# Engineering a Nanobody Against a CoA-Binding Domain-Containing Protein

The target is a CoA-binding domain-containing protein from Bacillota, or possibly one domain of it, with the sequence: MTIKDALAEKVWAVIGATHKTDKFGYKIYKCLKEHGYEVYPVNPNVESIDGDTCYPSLSALPVVPSVVDFVVPEAAGLAAIDECKQLGIKMIWLQPGADKPAVLAKAQEVGLDYIQDCVLVQLP

The binder is a nanobody (VHH) of 124 residues, which starts as: QVQLQESGGGLVQAGESLRLSCAASGGISNIYSMGWFRQAPGKEREFVASIKLSNGSTYAMDFVKGRFTISRDNSKNTLYLQMNSLKPEDTAVYYCAALVLYEDDDEIDPELYWGQGTQVTVSS

A model of the two together, with the target as the first chain:
Amino acid sequence: MTIKDALAEKVWAVIGATHKTDKFGYKIYKCLKEHGYEVYPVNPNVESIDGDTCYPSLSALPVVPSVVDFVVPEAAGLAAIDECKQLGIKMIWLQPGADKPAVLAKAQEVGLDYIQDCVLVQLP
Amino acid sequence: QVQLQESGGGLVQAGESLRLSCAASGGISNIYSMGWFRQAPGKEREFVASIKLSNGSTYAMDFVKGRFTISRDNSKNTLYLQMNSLKPEDTAVYYCAALVLYEDDDEIDPELYWGQGTQVTVSS
């Protein structure tokens, strides 16, 4: 799977999205929304972002996303890979800092296609 | 903290080559990736190519693939863009960018730093 393949998908989830406007998770979420993607923010500690409902988990989403964007530290990322496997999600996007070696190894082990890049670079 | 200085722009004829340089200083140990963007007159800034510092892997957009090569000299902390077979459509201000990863216990918060840009003009 390539960057072009991922960016062609319409429905995304952002794990680690946040209401804090100066943080990376907010910037990723808004960038995808502003470029016309159907984006679902996921963060168990956040209820809403700019008036949009934020969901506590991937399993709580009203749809199954095509791409799951990871903006979380290693421990949360490892847990999210298990959830992606359980939901049959096959493509993930690992933002800078979310792509630790253990996360990459686990994604490979469970058969998830992954991208290591930054959405803000790809969608300026 | 990180400072980027581009050089090597100029006026060239179609079909000629040009090499852009970007010297990085300050805070350089935290750079996750570096890249080139361009902005043509009346157009939005667009991604051209990037290189990941951890393993040297590169990515370039299809519109420059085969013509532009991104590289880095680790000893000089300098990013290069070798531009061959230049076309009038390549006329733009070219920006060097660095994605800097700051570690935090509970969140990922990389920052994108920009150079001032260098003009490339390709005449027919």

The site combines several kinds of surface. A target loop presents Pro96 and Gly97, followed by the charged Asp99 and Lys100. Another stretch runs from Gln116 on a strand, through Asp117 and Cys118, to Val121 and Gln122 on a helix. The target also offers Phe24, flanked by Lys23 and Lys27, along with Pro73 and the N-terminal Ile3 and Lys4.

All structures and binding outcomes here are computational predictions, and none has been measured in an assay. Residues are numbered sequentially along each chain, without an antibody numbering scheme. Each candidate carries one swap and is compared with the baseline, the best design up to that point. The first baseline is the starting nanobody, which cannot be placed reliably on the target.

## CDR1 and the end of CDR3

The first candidate carries Tyr32Trp, in the binder's CDR1 loop, and is predicted to be beneficial. The nanobody now takes up a defined position, with Trp32 lying against the target's Pro96, Asp99, Gln116 and Asp117 and forming a hydrogen bond to Asp99. Tryptophan has a broader ring system than tyrosine and carries an NH donor, so it plausibly anchors the binder by spanning two segments of the site. This candidate becomes the baseline.

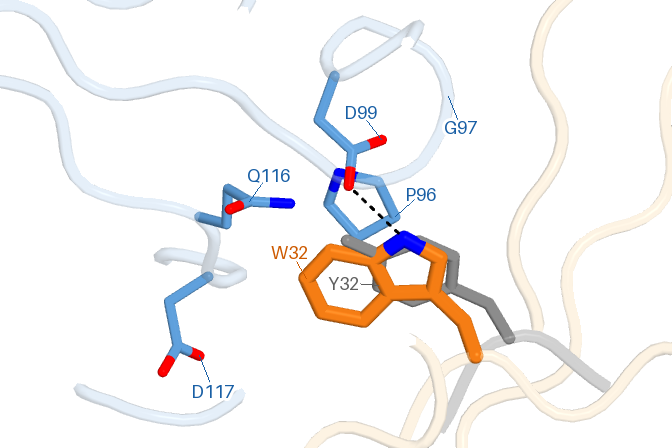
Tyr32Trp, with the old side chain in gray, the new one in orange, and target residues Pro96, Gly97, Asp99, Gln116 and Asp117 in blue. Each close-up shows one of several predicted models, with close polar atoms joined by dashes; the text follows the consensus of the predictions, so the two can differ.

Leu112Met, near the end of CDR3, is predicted to be neutral. Leucine only grazes the target's Val121, and methionine does the same. The two are nonpolar and similar in volume, which may explain why either serves at this edge of the interface. The baseline keeps Leu112.

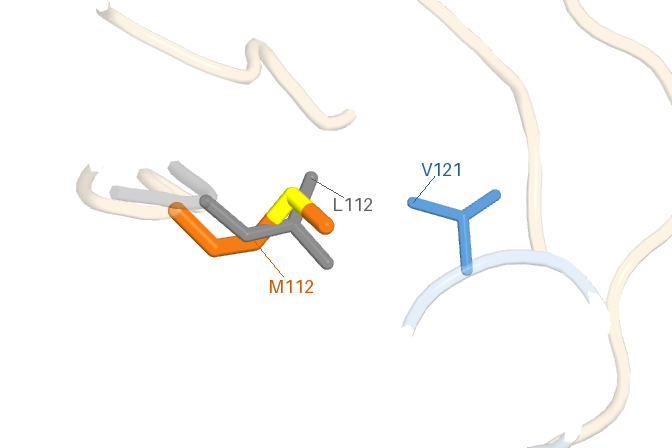
Leu112Met beside the target's Val121.

Back in CDR1, the candidate with Trp32Arg ranks far worse. Arginine might seem a natural partner for the target's Asp99 and Asp117, but the binder no longer settles into a reliable position. The likely lesson is that a positive charge cannot replace the broad ring that covers the target's Pro96 and its neighbors. Trp32 stays.

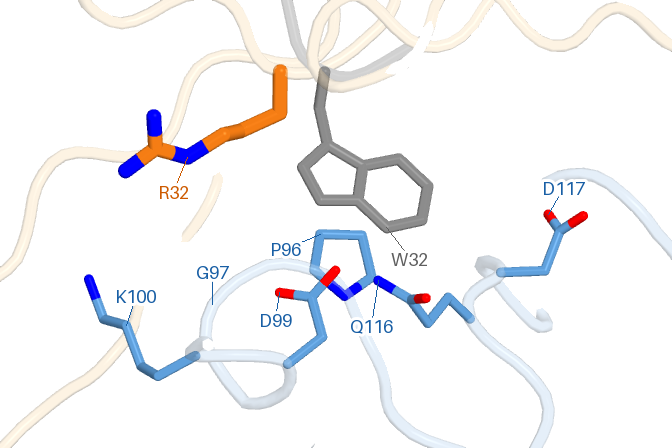
Trp32Arg among target residues including Pro96, Asp99, Lys100 and Asp117.

## CDR2 and the body of CDR3

With Lys52Leu, in CDR2, the modelled interface improves greatly. Lysine rests against the target's Gln116 and donates a hydrogen bond to its backbone, whereas leucine keeps only the packing. Taking a charged group out of water is costly, and a hydrogen bond does not always repay that cost, so leucine may offer the same cover more cheaply. The swap joins Trp32 in the baseline.

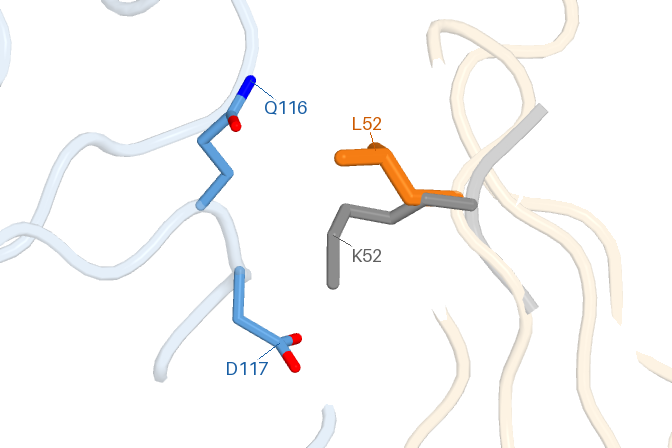
Lys52Leu with the target's Gln116 and Asp117.

Pro110Leu, in CDR3, is predicted to be strongly deleterious. Proline sits against the target's Phe24, and leucine reaches both Phe24 and Pro96. However, the binder's Leu99 loses its own contact with Pro96, which suggests that the longer side chain crowds a neighbor out of place. The baseline is unchanged.

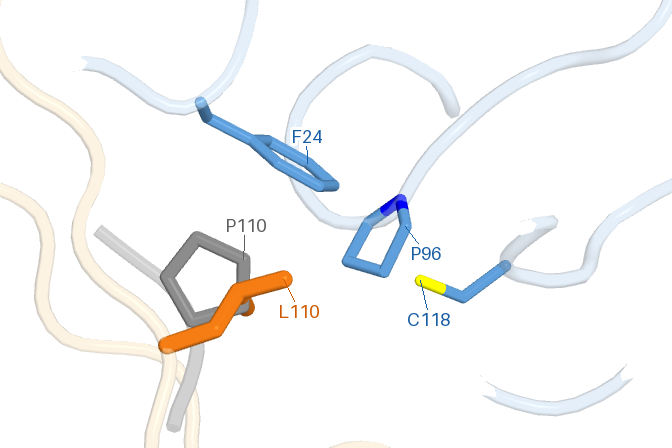
Pro110Leu with target residues Phe24, Pro96 and Cys118.

The candidate with Glu107Asp, also in CDR3, ranks about the same as the baseline. Both acids form a salt bridge with the target's Lys23. Aspartate is shorter by a methylene group, a difference that the flexible lysine can probably absorb. Glu107 is retained.

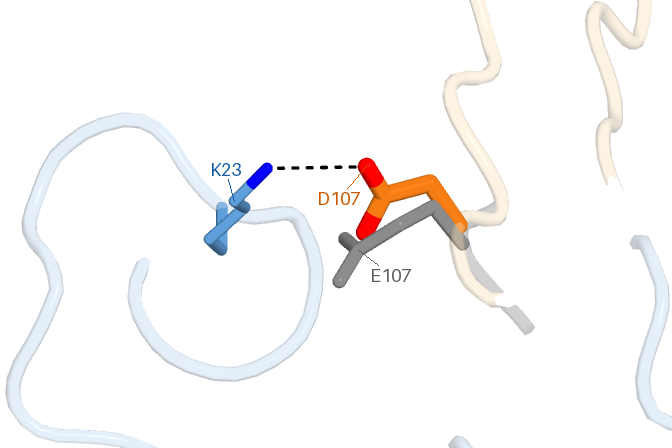
Glu107Asp beside the target's Lys23.

Leu99Val, near the start of CDR3, ranks worse. Leucine touches both Pro96 and Cys118 of the target, while valine keeps Pro96 alone. Valine is still nonpolar but appears too short to span this patch, and the swap is dropped.

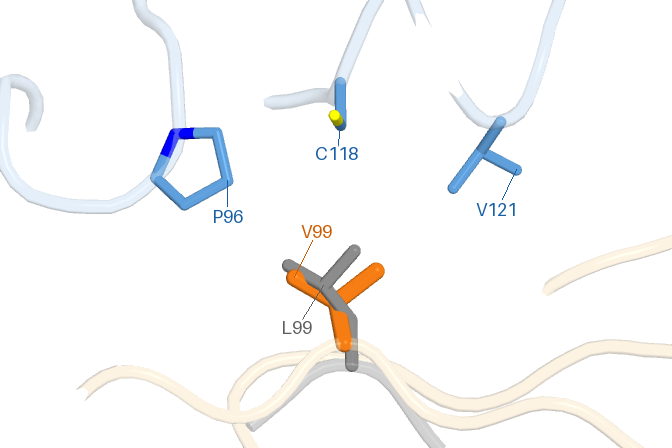
Leu99Val with the target's Pro96, Cys118 and Val121.

With Leu52Gln, in CDR2, the modelled interface deteriorates sharply. Leucine lies against the target's Gln116, but with glutamine the nanobody has no dependable placement at all. Since leucine outranks both lysine and glutamine, the position seems to favor a nonpolar side chain, even though the target residue it meets is polar. Leu52 remains.

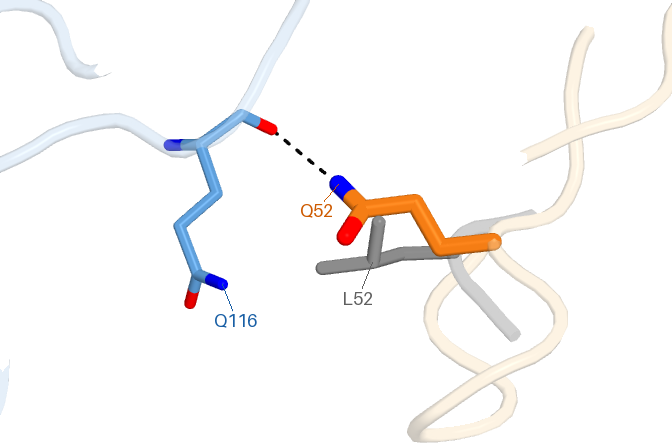
Leu52Gln beside the target's Gln116.

Leu99Phe, in CDR3, is predicted to be deleterious. The ring keeps leucine's contacts with the target's Pro96 and Cys118 and adds Val121, while the binder's Ile108 gains contacts with target residues Val71, Val72 and Ala98. These gains do not explain the poorer result. One possibility is that the bulkier residue pushes CDR3 into a less favorable shape. The baseline keeps Leu99.

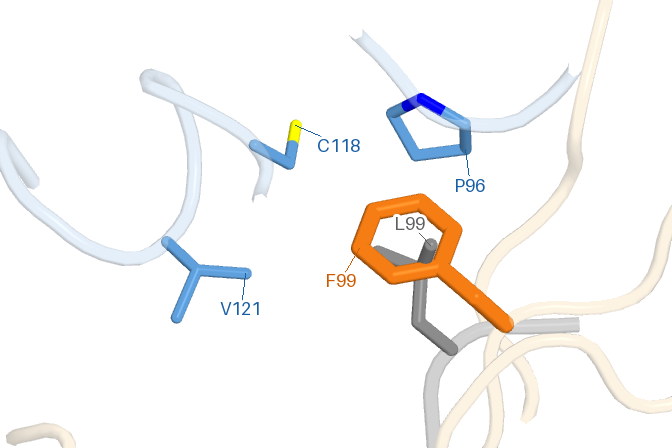
Leu99Phe with target residues Pro96, Cys118 and Val121.

At the other end of CDR3, Leu112Val ranks far worse. Leucine's glancing contact with the target's Val121 gives way to no consistent contact, a loss that seems too small for the effect. Because methionine is tolerated here, the shorter, β-branched valine may support the loop less well. The swap is discarded.

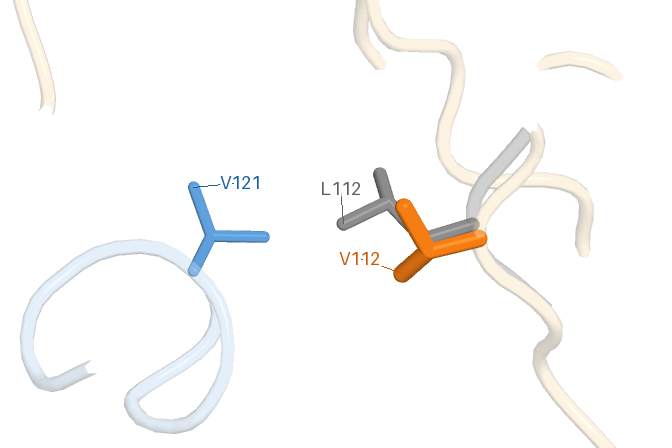
Leu112Val with the target's Val121.

Leu99Tyr, again in CDR3, is predicted to be strongly deleterious. Tyrosine meets the target's Cys118 and Val121 but gives up Pro96. Elsewhere, the binder's Ile108 picks up the target's Val71 and Ala98, and its framework residue Phe47 loses the target's Gln122. A large ring with a polar tip apparently disturbs the surrounding fit. Leucine outranks both smaller and larger replacements, and it stays.

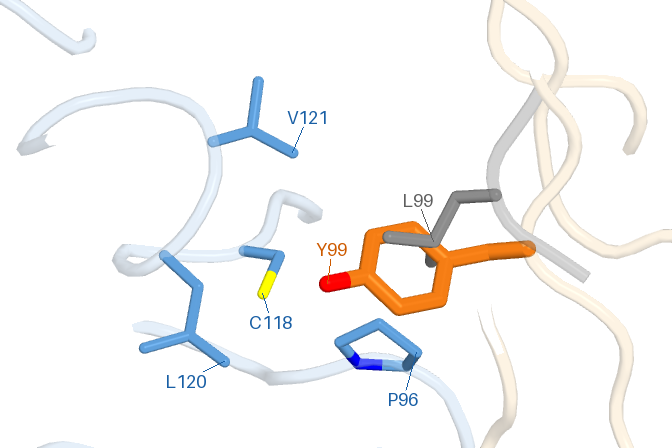
Leu99Tyr among the target's Pro96, Cys118, Leu120 and Val121.

Asp106Glu, in the acidic stretch of CDR3, is predicted to be neutral. Aspartate only brushes the target's Pro73 in this baseline, and glutamate finds no lasting partner. With the charge preserved and little contact at stake, the extra length seems to matter little. Asp106 is kept.

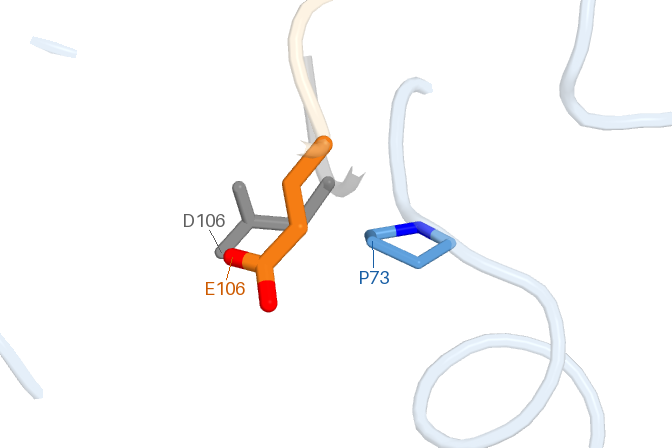
Asp106Glu with the target's Pro73.

## CDR2 and the target's N-terminal helix

The candidate with Tyr59Met, in CDR2, ranks worse. Tyrosine lies against the target's Ile3 and Gln122, linking the two ends of that chain, whereas methionine holds only Ile3. The binder's framework residue Phe37 also loses the target's Val121, so the swap may loosen this whole side of the interface. It is not carried forward.

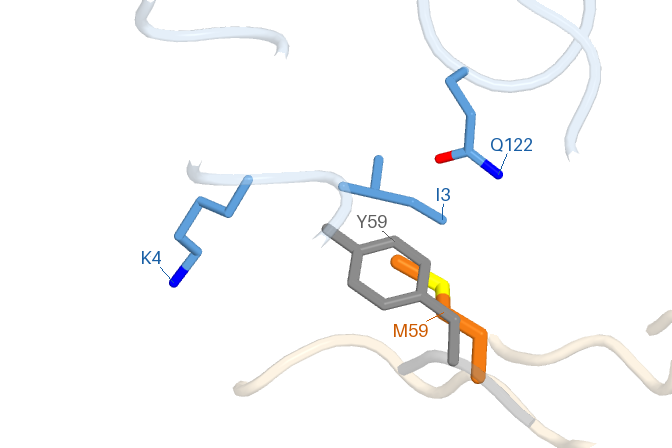
Tyr59Met with target residues Ile3, Lys4 and Gln122.

With Tyr59Phe, at the same position, the modelled interface deteriorates greatly. Phenylalanine preserves the contacts with the target's Ile3 and Gln122, and the binder's Ile108 gains one with the target's Val72, so the contacts leave the decline unexplained. Both replacements lack tyrosine's hydroxyl, which may matter even though no hydrogen bond to the target is seen. Tyr59 stays.

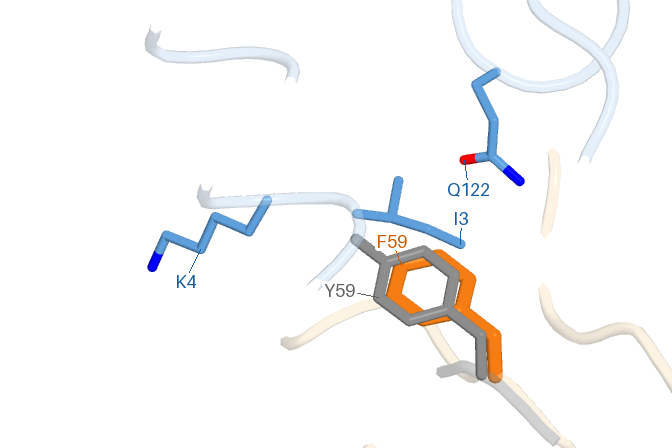
Tyr59Phe with the target's Ile3, Lys4 and Gln122.

## Around the target's Pro96 and Gln116

Trp32Lys, in CDR1, ranks far worse. Tryptophan's packing and its hydrogen bond to the target's Asp99 are removed, and the binder's position becomes uncertain. The result echoes arginine and strengthens the inference that nearby acids do not make this a good place for a flexible cation. The baseline keeps Trp32.

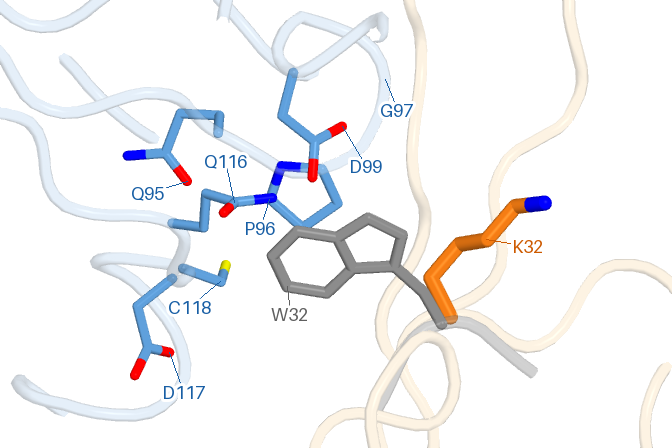
Trp32Lys among target residues including Pro96, Asp99, Gln116 and Asp117.

Pro110Val, in CDR3, is predicted to be beneficial. Valine keeps proline's contact with the target's Phe24 and adds Pro96. Leucine makes those same contacts, so the difference probably lies in the neighbors. With valine, the binder's Leu99 stays on the target's Pro96 and also reaches Val121, while the binder's Asp109 gains a salt bridge to the target's Lys27. The compact side chain seems to fill the space without crowding the loop. Val110 enters the baseline alongside Trp32 and Leu52.

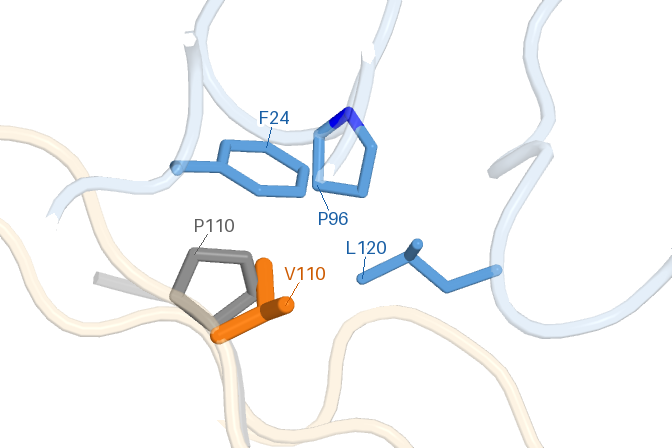
Pro110Val with the target's Phe24, Pro96 and Leu120.

Leu52Ile, in CDR2, ranks worse. Both isomers rest against the target's Gln116. With isoleucine, the binder's Asn55 gains a hydrogen bond to Gln116 and its Ile108 meets the target's Val72, but its Leu99 loses the target's Val121. These mixed changes give no single cause, although they suggest that branching matters here as well as nonpolar character. Leu52 is retained.

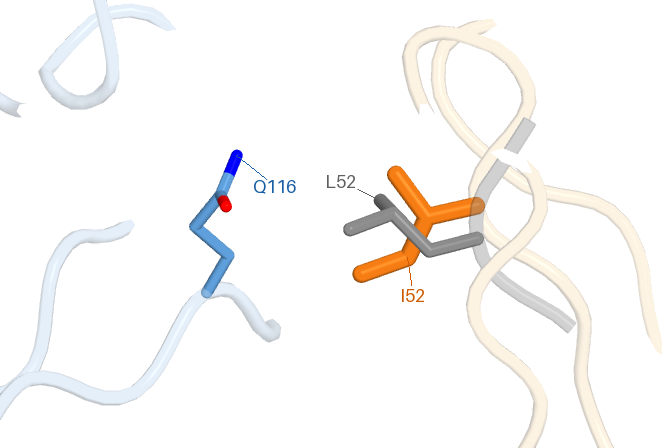
Leu52Ile beside the target's Gln116.

Trp32Met, in CDR1, is predicted to be strongly deleterious. The nanobody shifts on the target, and methionine meets Phe24, Pro96 and Cys118, giving up Asp99, Gln116 and Asp117. The binder's Phe47 moves from the target's Val121 and Gln122 to Pro124, and its Leu52 moves from the target's Gln116 to Asp117 and Cys118. Nonpolar character alone appears insufficient to hold the orientation that tryptophan gives. The baseline stands.

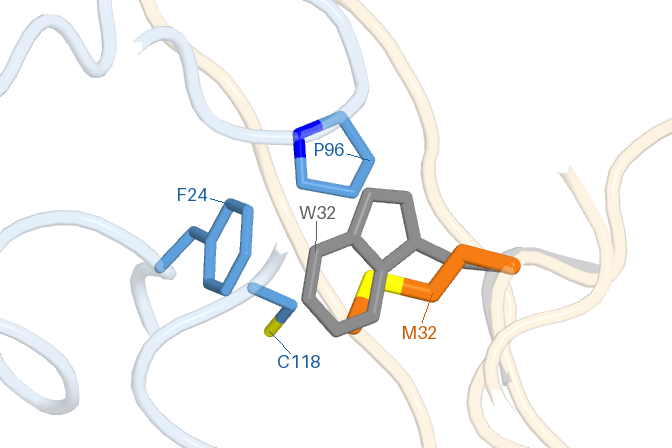
Trp32Met, with the old binder overlaid on the new pose, near the target's Phe24, Pro96 and Cys118.

## The interface as a whole

The best design carries Tyr32Trp, Lys52Leu and Pro110Val. It ranks far better than the starting nanobody, and its interface is predicted with confidence.

Its sequence is: QVQLQESGGGLVQAGESLRLSCAASGGISNIWSMGWFRQAPGKEREFVASILLSNGSTYAMDFVKGRFTISRDNSKNTLYLQMNSLKPEDTAVYYCAALVLYEDDDEIDVELYWGQGTQVTVSS

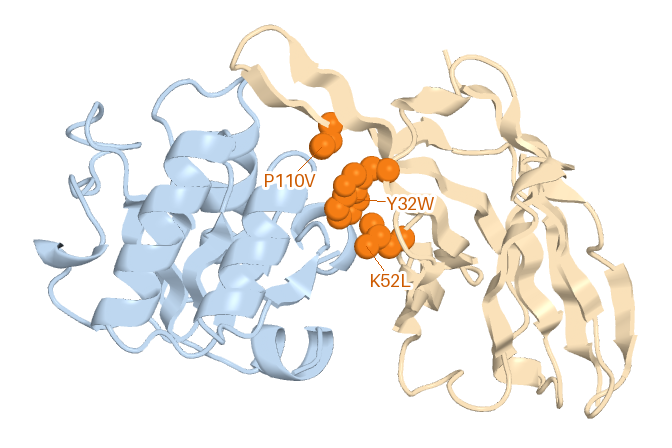
The final complex, with the target in pale blue, the binder in pale orange, and the side chains that differ from the start as orange spheres.

The predictions favor a binder that surrounds the target's Pro96 with closely fitted, largely nonpolar side chains. Tryptophan at binder position 32 spans from that proline to the target's Gln116 and Asp117 and hydrogen-bonds to Asp99. Leucine is preferred at position 52, against the target's Gln116, and at position 99, against its Pro96, Cys118 and Val121. Valine suits position 110, between the target's Phe24 and Pro96, and tyrosine suits position 59, between its Ile3 and Gln122. The binder's Leu101 and Ile108 cover the target's Gly97, and its Phe37 and Phe47 meet Val121, although no swap tests these positions.

Around this core, the modelled interface pairs binder acids with target lysines: Asp62 with Lys4, Glu103 with Lys100, Glu107 with Lys23, and Asp109 with Lys27. Either acid is tolerated at position 107, as it is at position 106 near the target's Pro73.

The predictions disfavor flexible or positively charged replacements for the binder's Trp32, polar or β-branched residues at position 52, and valine or aromatic rings at position 99. They also argue against leucine at 110, valine at 112, and methionine or phenylalanine at 59. Several candidates add contacts and still rank worse, so the favored side chain is one whose size and shape fit its own patch while leaving its neighbors well seated.